Substitutions in a minibinder against a Bacteroidota ketosteroid isomerase-like protein

The binder covers a surface made mostly of β-strands and their connecting loops on its target, a ketosteroid isomerase-like protein from Bacteroidota. The binder has 82 residues and meets this surface with three helices.

Target sequence: MKLFLILIGTVLITACNPNKNSHNEANIKTIKATLQEQSSAWNNGNMEQYMQGYWNSDSLMFIGKSNITYGWDQTLANYKSKYPDADARGILTFSNIDVKILSPEYAYVIGDWNLVRKTGNIGGKYTLLWKKIDDKWVIISDMTN

Starting binder: KHKMTHDEIVEILAGEVRDILKQMGDDQQGKDEFLGLLQQQRAMAQKALDDILADPGPEVRAQAIESLRLMVRIFDAMIAEF

Predicted complex (target, then binder):
């Protein structure tokens, strides 16, 4: 008669704040989904849809490699001017996305962007401050180099 | 439309960090991680700035230098709130 002793490993349950952790996970998913929707919109040539990830306000701040801009309308206008056709826009990818939920209303996002273009690939890093405004996560500050 | 000066941009973003730190309350580990993130981003912006200044190339790079200087200045102001 074989006695089989199953060694039951003790699972260490780290005491965490369950509300904060589950709320953070949902917010991280929402922010990452918004970034995916933005890259899809860019790649479909829909710049107005791409801009839905940004705070639609005159107070939006965009500090980019080739322009320093504030306001949603001016940021859209600059994107349309700089990327007037599919060849200029290329194919946008986001990678190495790191989302830090700082508080119930603020998140900080860092990652890499890349445009694959016939005229030569370009890329850099972005640093995004996100705020939950009217129950929606939006980018209020974009520093892209 | 009003164009914000670089000083105004820096002050607003430092104010946002002040608000964030107030909302984080006693979360010292979260604050330490946020500070470390800002320090890392500042170092990357400074390196990019140093590289472009060491080989400035054509005048077309003036906007990049201006943006990188502003970014370094913003990160310094954000870090100073800690």
């Amino acid at each position: 008669m074989k006695l089989f002793l199953i060694l039951i490993g003790t699972v260490l349950i780290t005491a965490c704040n369950p509300n904060k952790n589950s709320h953070n996970e949902a917010n991280i998913k929402t922010i990452k989904a918004t970034l995916q929707e933005q890259s899809s919109a860019w790649n479909n040539g829909n710049m107005e849809q791409y801009m839905q990830g940004y705070w639609n306000s005159d107070s939006l701040m965009f500090i980019g490699k080739s322009n320093i801009t504030y306001g949603w309308d001016q940021t859209l206008a600059n994107y349309k001017s700089k990327y007037p056709d599919a060849d200029a826009r290329g194919i946008l990818t986001f990678s190495n996305i790191d989302v830090k939920i700082l508080s119930p209303e603020y998140a900080y996002v860092i990652g890499d962007w890349n445009l694959v273009r016939k005229t030569g690939n370009i890329g850099g890093k972005y640093t995004l401050l996100w705020k939950k405004i009217d129950d929606k996560w939006v980018i209020i500050s974009d520093m892209t180099n | 439309k009003h164009k914000m000066t670089h000083d105004e941009i820096v002050e607003i973003l430092a104010g946002e960090v002040r608000d964030i730190l107030k909302q984080m309350g006693d979360d010292q580990q979260g604050k330490d991680e946020f500070l470390g993130l800002l320090q890392q981003q500042r170092a990357m912006a400074q390196k990019a700035l140093d590289d472009i200044l060491a080989d400035p190339g054509p005048e077309v790079r003036a906007q990049a230098i201006e943006s990188l200087r502003l970014m370094v200045r913003i990160f310094d102001a954000m870090i100073a709130e800690f």

All structures and binding effects here come from computation, not measurement. Each mutant is made from the running best, initially the starting binder, and compared with it.

1. If M24Y is made, binding to the target is likely to be far poorer. Binder Met24, in helix 1, only grazes target Leu102, and the tyrosine mutant cannot be placed reliably on the target. A rigid ring may not fit where a flexible chain does, but no dependable contacts confirm this. Met24 stays.

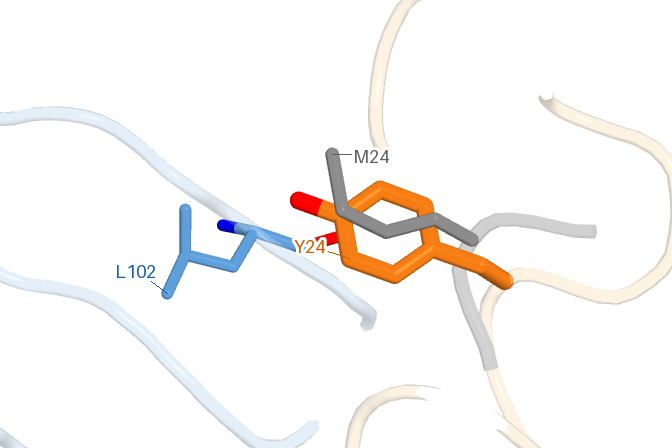
M24Y beside target Leu102, with the old side chain in gray, the new one in orange and the target in blue. Only one of the repeated predictions is pictured each time, with dashes for its possible hydrogen bonds; the text counts only contacts that most of the models share.

2. For the L38W mutant, binding probably deteriorates. Binder Leu38, in helix 2, rests against target Tyr108, whereas with tryptophan the binding geometry is uncertain. The indole may be too bulky for the space beside that tyrosine, and Leu38 is kept.

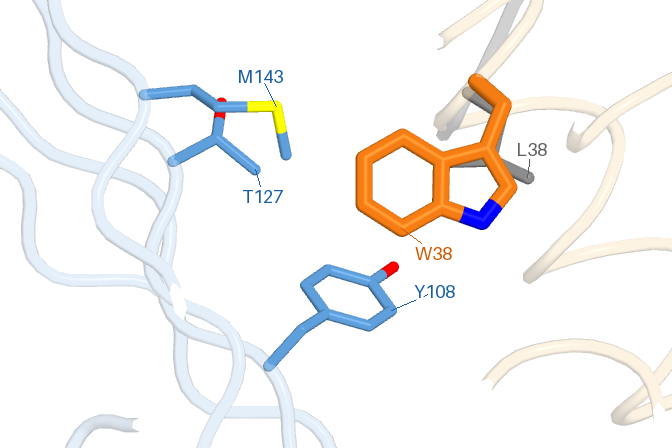
L38W with target Tyr108, Thr127 and Met143.

3. Following Q63W, the complex is predicted to be less stable. Binder Gln63, in helix 3, touches target Ser66, while tryptophan spreads across Lys65, Ser66 and Asn67 of the same loop. Covering these polar residues with a largely nonpolar ring may cost more in lost hydration than it returns. Gln63 stays.

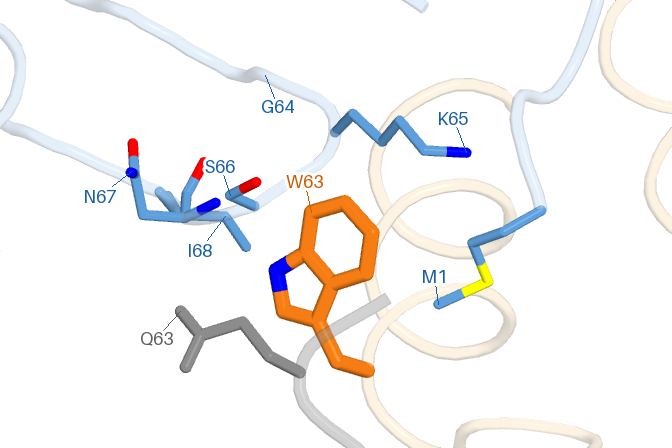
Q63W with the target loop from Gly64 to Asn67 and neighboring Ile68.

4. Carrying E66Y, the binder is expected to bind about as well as the running best. Neither side chain at this helix 3 position makes lasting contact with the target. Binder Ser67 gains packing and a hydrogen bond to the backbone at target Lys65, without evident benefit. Glu66 is retained.

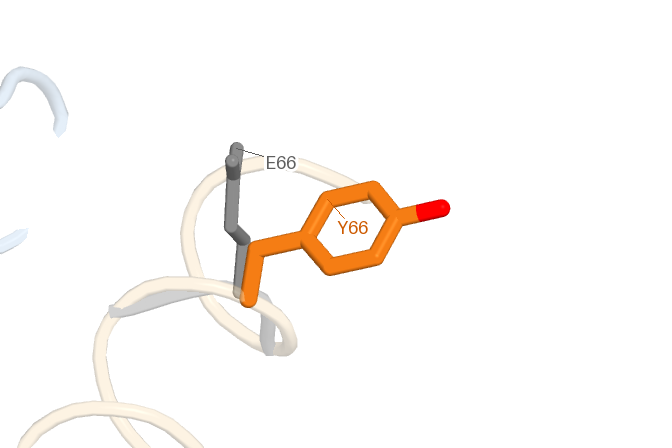
E66Y, with the old binder overlaid on the new pose and no target residue near enough to draw.

5. M71Q is worth a look, because it greatly improves predicted binding. Binder Met71, in helix 3, lies against target Ile63 and Asn145. Glutamine keeps the Ile63 contact, reaches target Met143, and hydrogen-bonds to Asn145 and the backbone of Thr144. Its amide probably satisfies polar groups that methionine can only cover, while offering similar reach. This mutant becomes the running best.

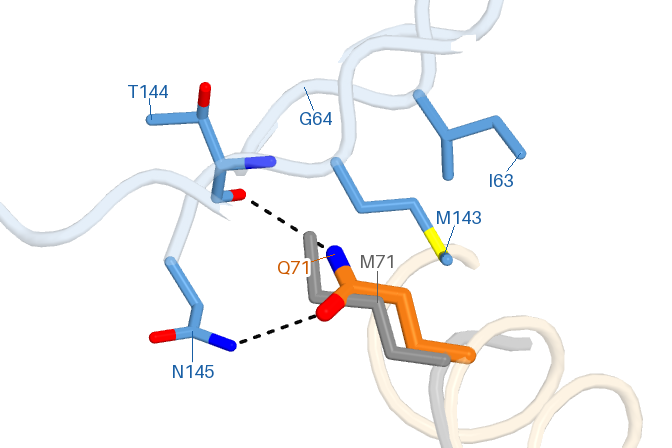
M71Q with target Ile63, Met143, Thr144 and Asn145.

6. The computed affinity of the S67Q mutant, set against the running best, comes out behind. Binder Ser67, in helix 3, hydrogen-bonds to the backbone of target Gly64. Glutamine keeps that bond, adds another to the backbone of target Asn67, and lies along Lys65 through Ile68. However, binder Gln71, one turn away, loses its bond to target Thr144, suggesting that the longer side chain disturbs a more valuable neighbor. Ser67 stays.

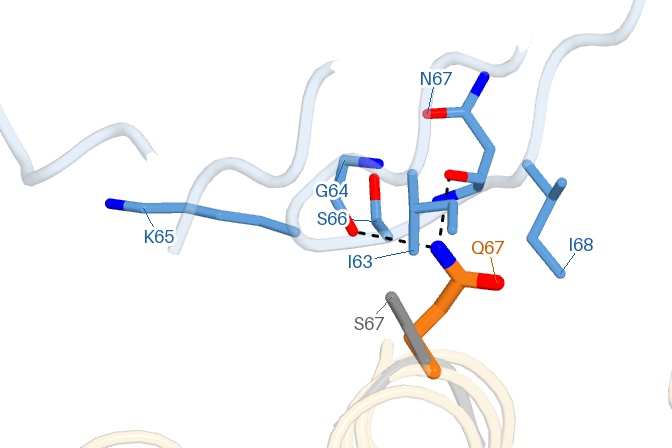
S67Q with target residues Ile63 through Ile68.

7. If F34M is made, binding is likely to be much poorer. Binder Phe34, in helix 2, sits against target Leu102 and Tyr108, and methionine holds only Leu102. Binder Glu16 and Asp19 also lose their packing against target Leu129 and Tyr106, respectively. A salt bridge gained between binder Asp27 and target Lys20 apparently cannot make up for the missing ring. Phe34 is kept.

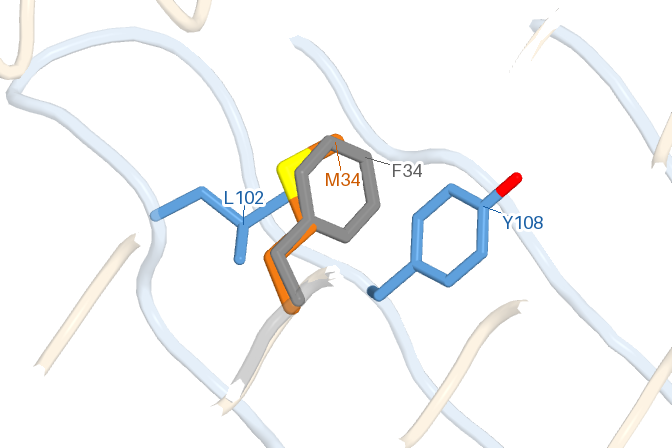
F34M with target Leu102 and Tyr108.

8. For the F34V mutant, binding probably deteriorates sharply. The short, branched valine also keeps target Leu102 and loses Tyr108, and binder Asp19 again slips off target Tyr106. Since both replacements are hydrophobic, the position seems to need the size and flat face of phenylalanine as well. Phe34 remains.

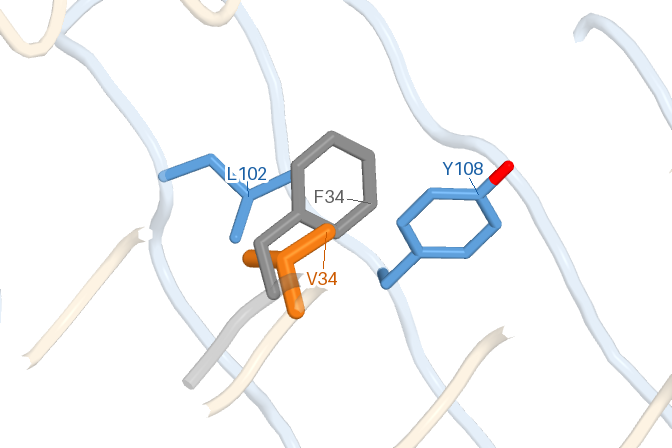
F34V with target Leu102 and Tyr108.

9. Following K3P, the modelled complex is about equally stable. Binder Lys3, in the N-terminal loop, leans on target Tyr70, while proline has no regular partner. The salt bridge from binder Asp27 to target Lys20 appears here too, so the lysine contact may be either minor or compensated. Lys3 stays.

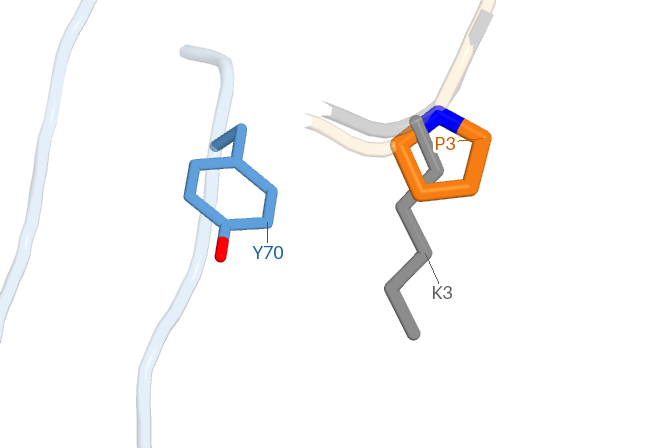
K3P with target Tyr70.

10. Carrying I12M, the binder is essentially unchanged in predicted binding. Binder Ile12, in helix 1, contacts target Met61. Methionine preserves this and extends to target Ser59. Either hydrophobic side chain appears to cover Met61 adequately, and Ile12 is retained.

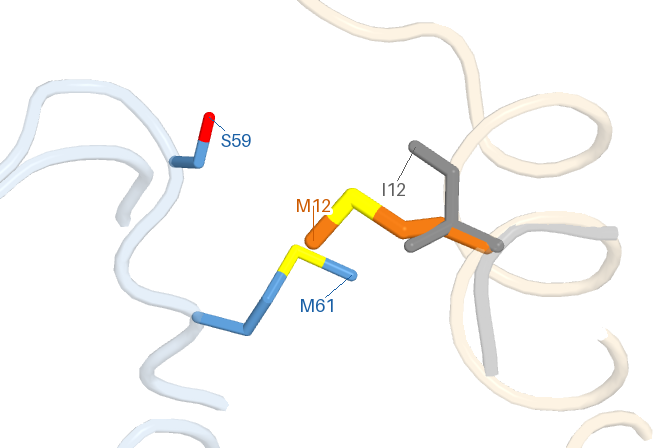
I12M with target Ser59 and Met61.

11. A64V, on inspection, hardly moves predicted binding. Binder Ala64, in helix 3, just brushes target Lys65, whereas valine settles against target Ser66. Binder Asp27 again pairs with target Lys20. A little more nonpolar surface against a polar loop probably earns little, and Ala64 stays.

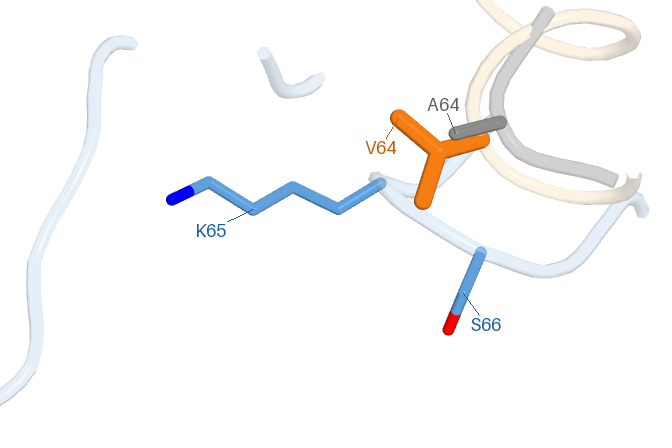
A64V with target Lys65 and Ser66.

12. The predicted affinity of the I9F mutant comes out ahead. In the running best, Ile9 of helix 1 rests on target Tyr70, while phenylalanine spans target Met61, Ile68 and Tyr70. The ring probably fills this hydrophobic patch well enough to outweigh the loss of a backbone hydrogen bond from binder Met4 to target Tyr70. I9F joins M71Q in the running best.

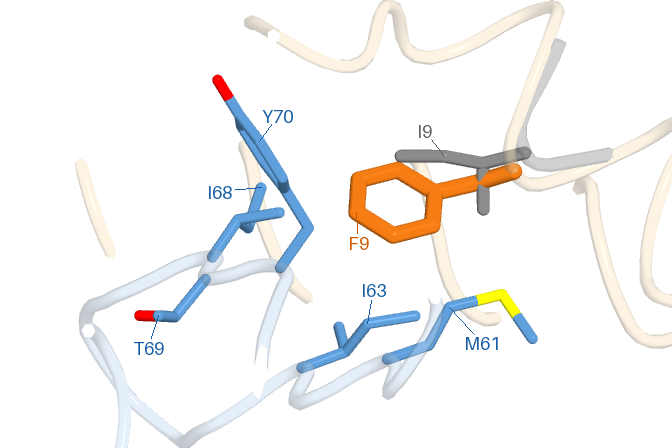
I9F with target Met61, Ile63, Ile68 and Tyr70.

13. If F75N is made, binding is likely to be comparable. Binder Phe75, in helix 3, covers target Thr127 and Met143, and the smaller, polar asparagine scarcely reaches Met143. New packing of binder Glu33 against target Lys100, and of binder Gln41 against target Thr127, may offset the loss. Phe75 is kept.

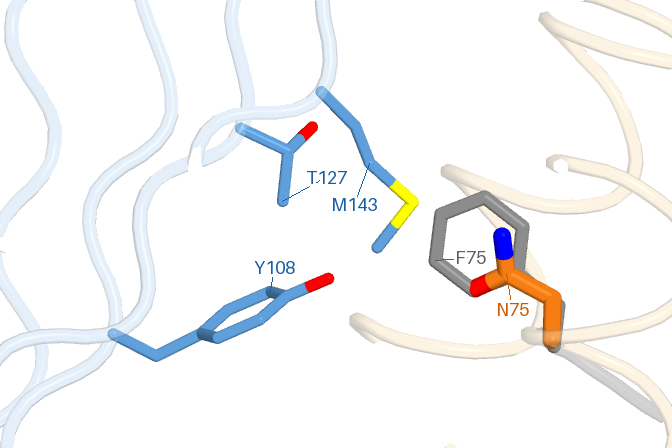
F75N with target Tyr108, Thr127 and Met143.

14. For the L38G mutant, binding probably weakens. Glycine gives up the contact between binder Leu38 and target Tyr108, and may also loosen helix 2. Binder Phe34 loses Tyr108 too, and binder Glu16 loses target Leu129. Taken with L38W, this suggests that a medium-sized hydrophobic side chain suits the position. Leu38 stays.

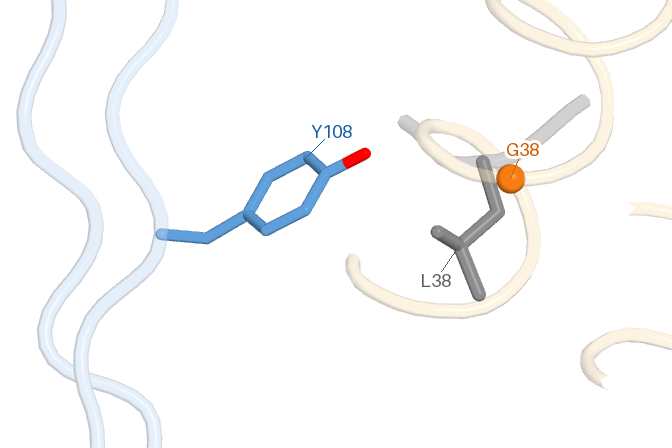
L38G with target Tyr108.

15. Following Q41S, the complex is predicted to be more stable. Binder Gln41, in helix 2, touches target Ile110 and hydrogen-bonds to Thr127. Serine nestles against target Thr127 and hydrogen-bonds to both it and Tyr108. Binder Gln40 takes over the Ile110 contact, while binder Phe9 and Glu33 gain target Ile63 and Lys100, respectively. The shorter side chain may let the binder seat more closely. Q41S is carried forward.

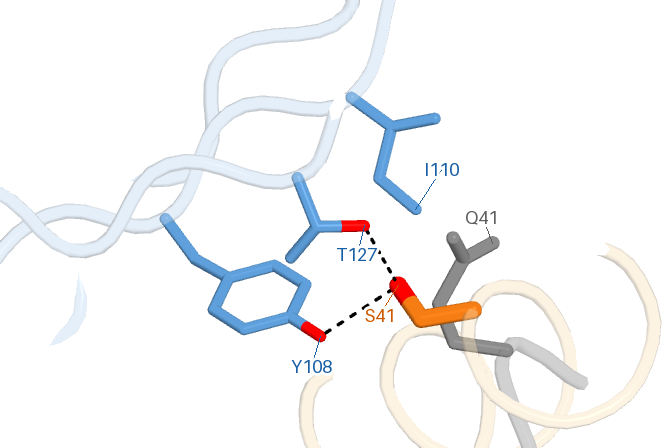
Q41S with target Tyr108, Ile110 and Thr127.

16. Carrying K1H, the binder is expected to bind much like the running best. Binder Lys1, at the tip of the N-terminal loop, forms a salt bridge with target Asp58 in the starting complex but has no persistent partner in the running best. Histidine finds none either, which fits the neutral result. Lys1 stays.

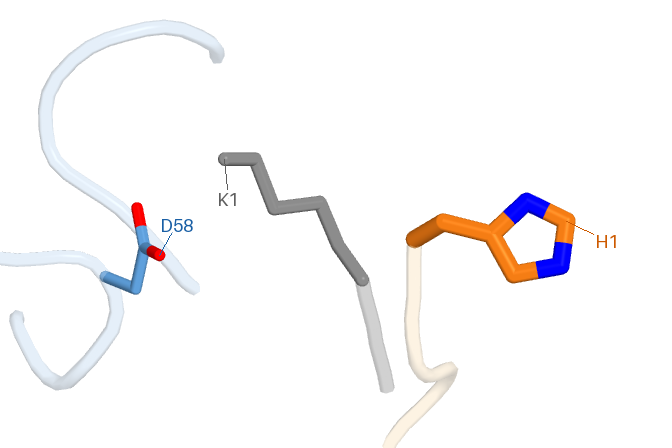
K1H with target Asp58.

The best design overall is I9F+Q41S+M71Q. It is predicted to bind far better than the starting binder, and its interface is modelled with confidence.

Final binder: KHKMTHDEFVEILAGEVRDILKQMGDDQQGKDEFLGLLQQSRAMAQKALDDILADPGPEVRAQAIESLRLQVRIFDAMIAEF

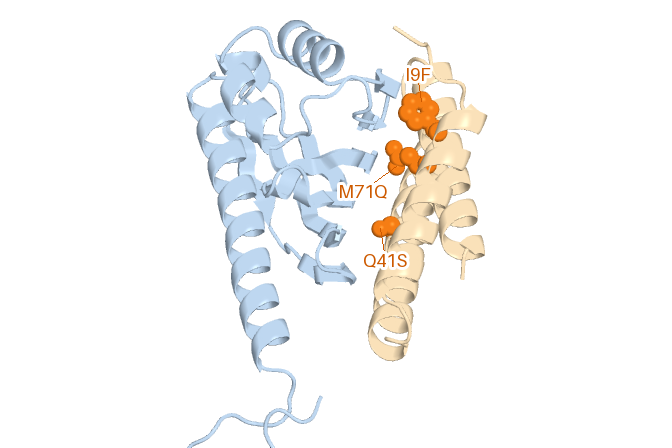
The whole final complex, with the target in pale blue, the binder in pale orange and the side chains of I9F+Q41S+M71Q as orange spheres.

Against this target, the predictions favor well-fitted hydrophobic side chains over the strands. Binder position 9 suits an aromatic ring across target Met61, Ile63, Ile68 and Tyr70. Position 34 calls for phenylalanine against target Leu102 and Tyr108, supported by a leucine-sized residue at 38. Beside this packing, they favor polar groups of matching reach: glutamine at binder position 71 for target Asn145 and the Thr144 backbone, serine at 41 for target Tyr108 and Thr127, and serine at 67 for the target Gly64 backbone.

The predictions disfavor removing the binder's ring at 34 or its side chain at 38, and introducing tyrosine at 24, tryptophan at 38 or 63, or glutamine at 67. Extra contact with the target loop from Gly64 to Asn67 brings no predicted gain in these mutants, and the substitutions tried at binder positions 1, 3, 12, 64, 66 and 75 make little difference.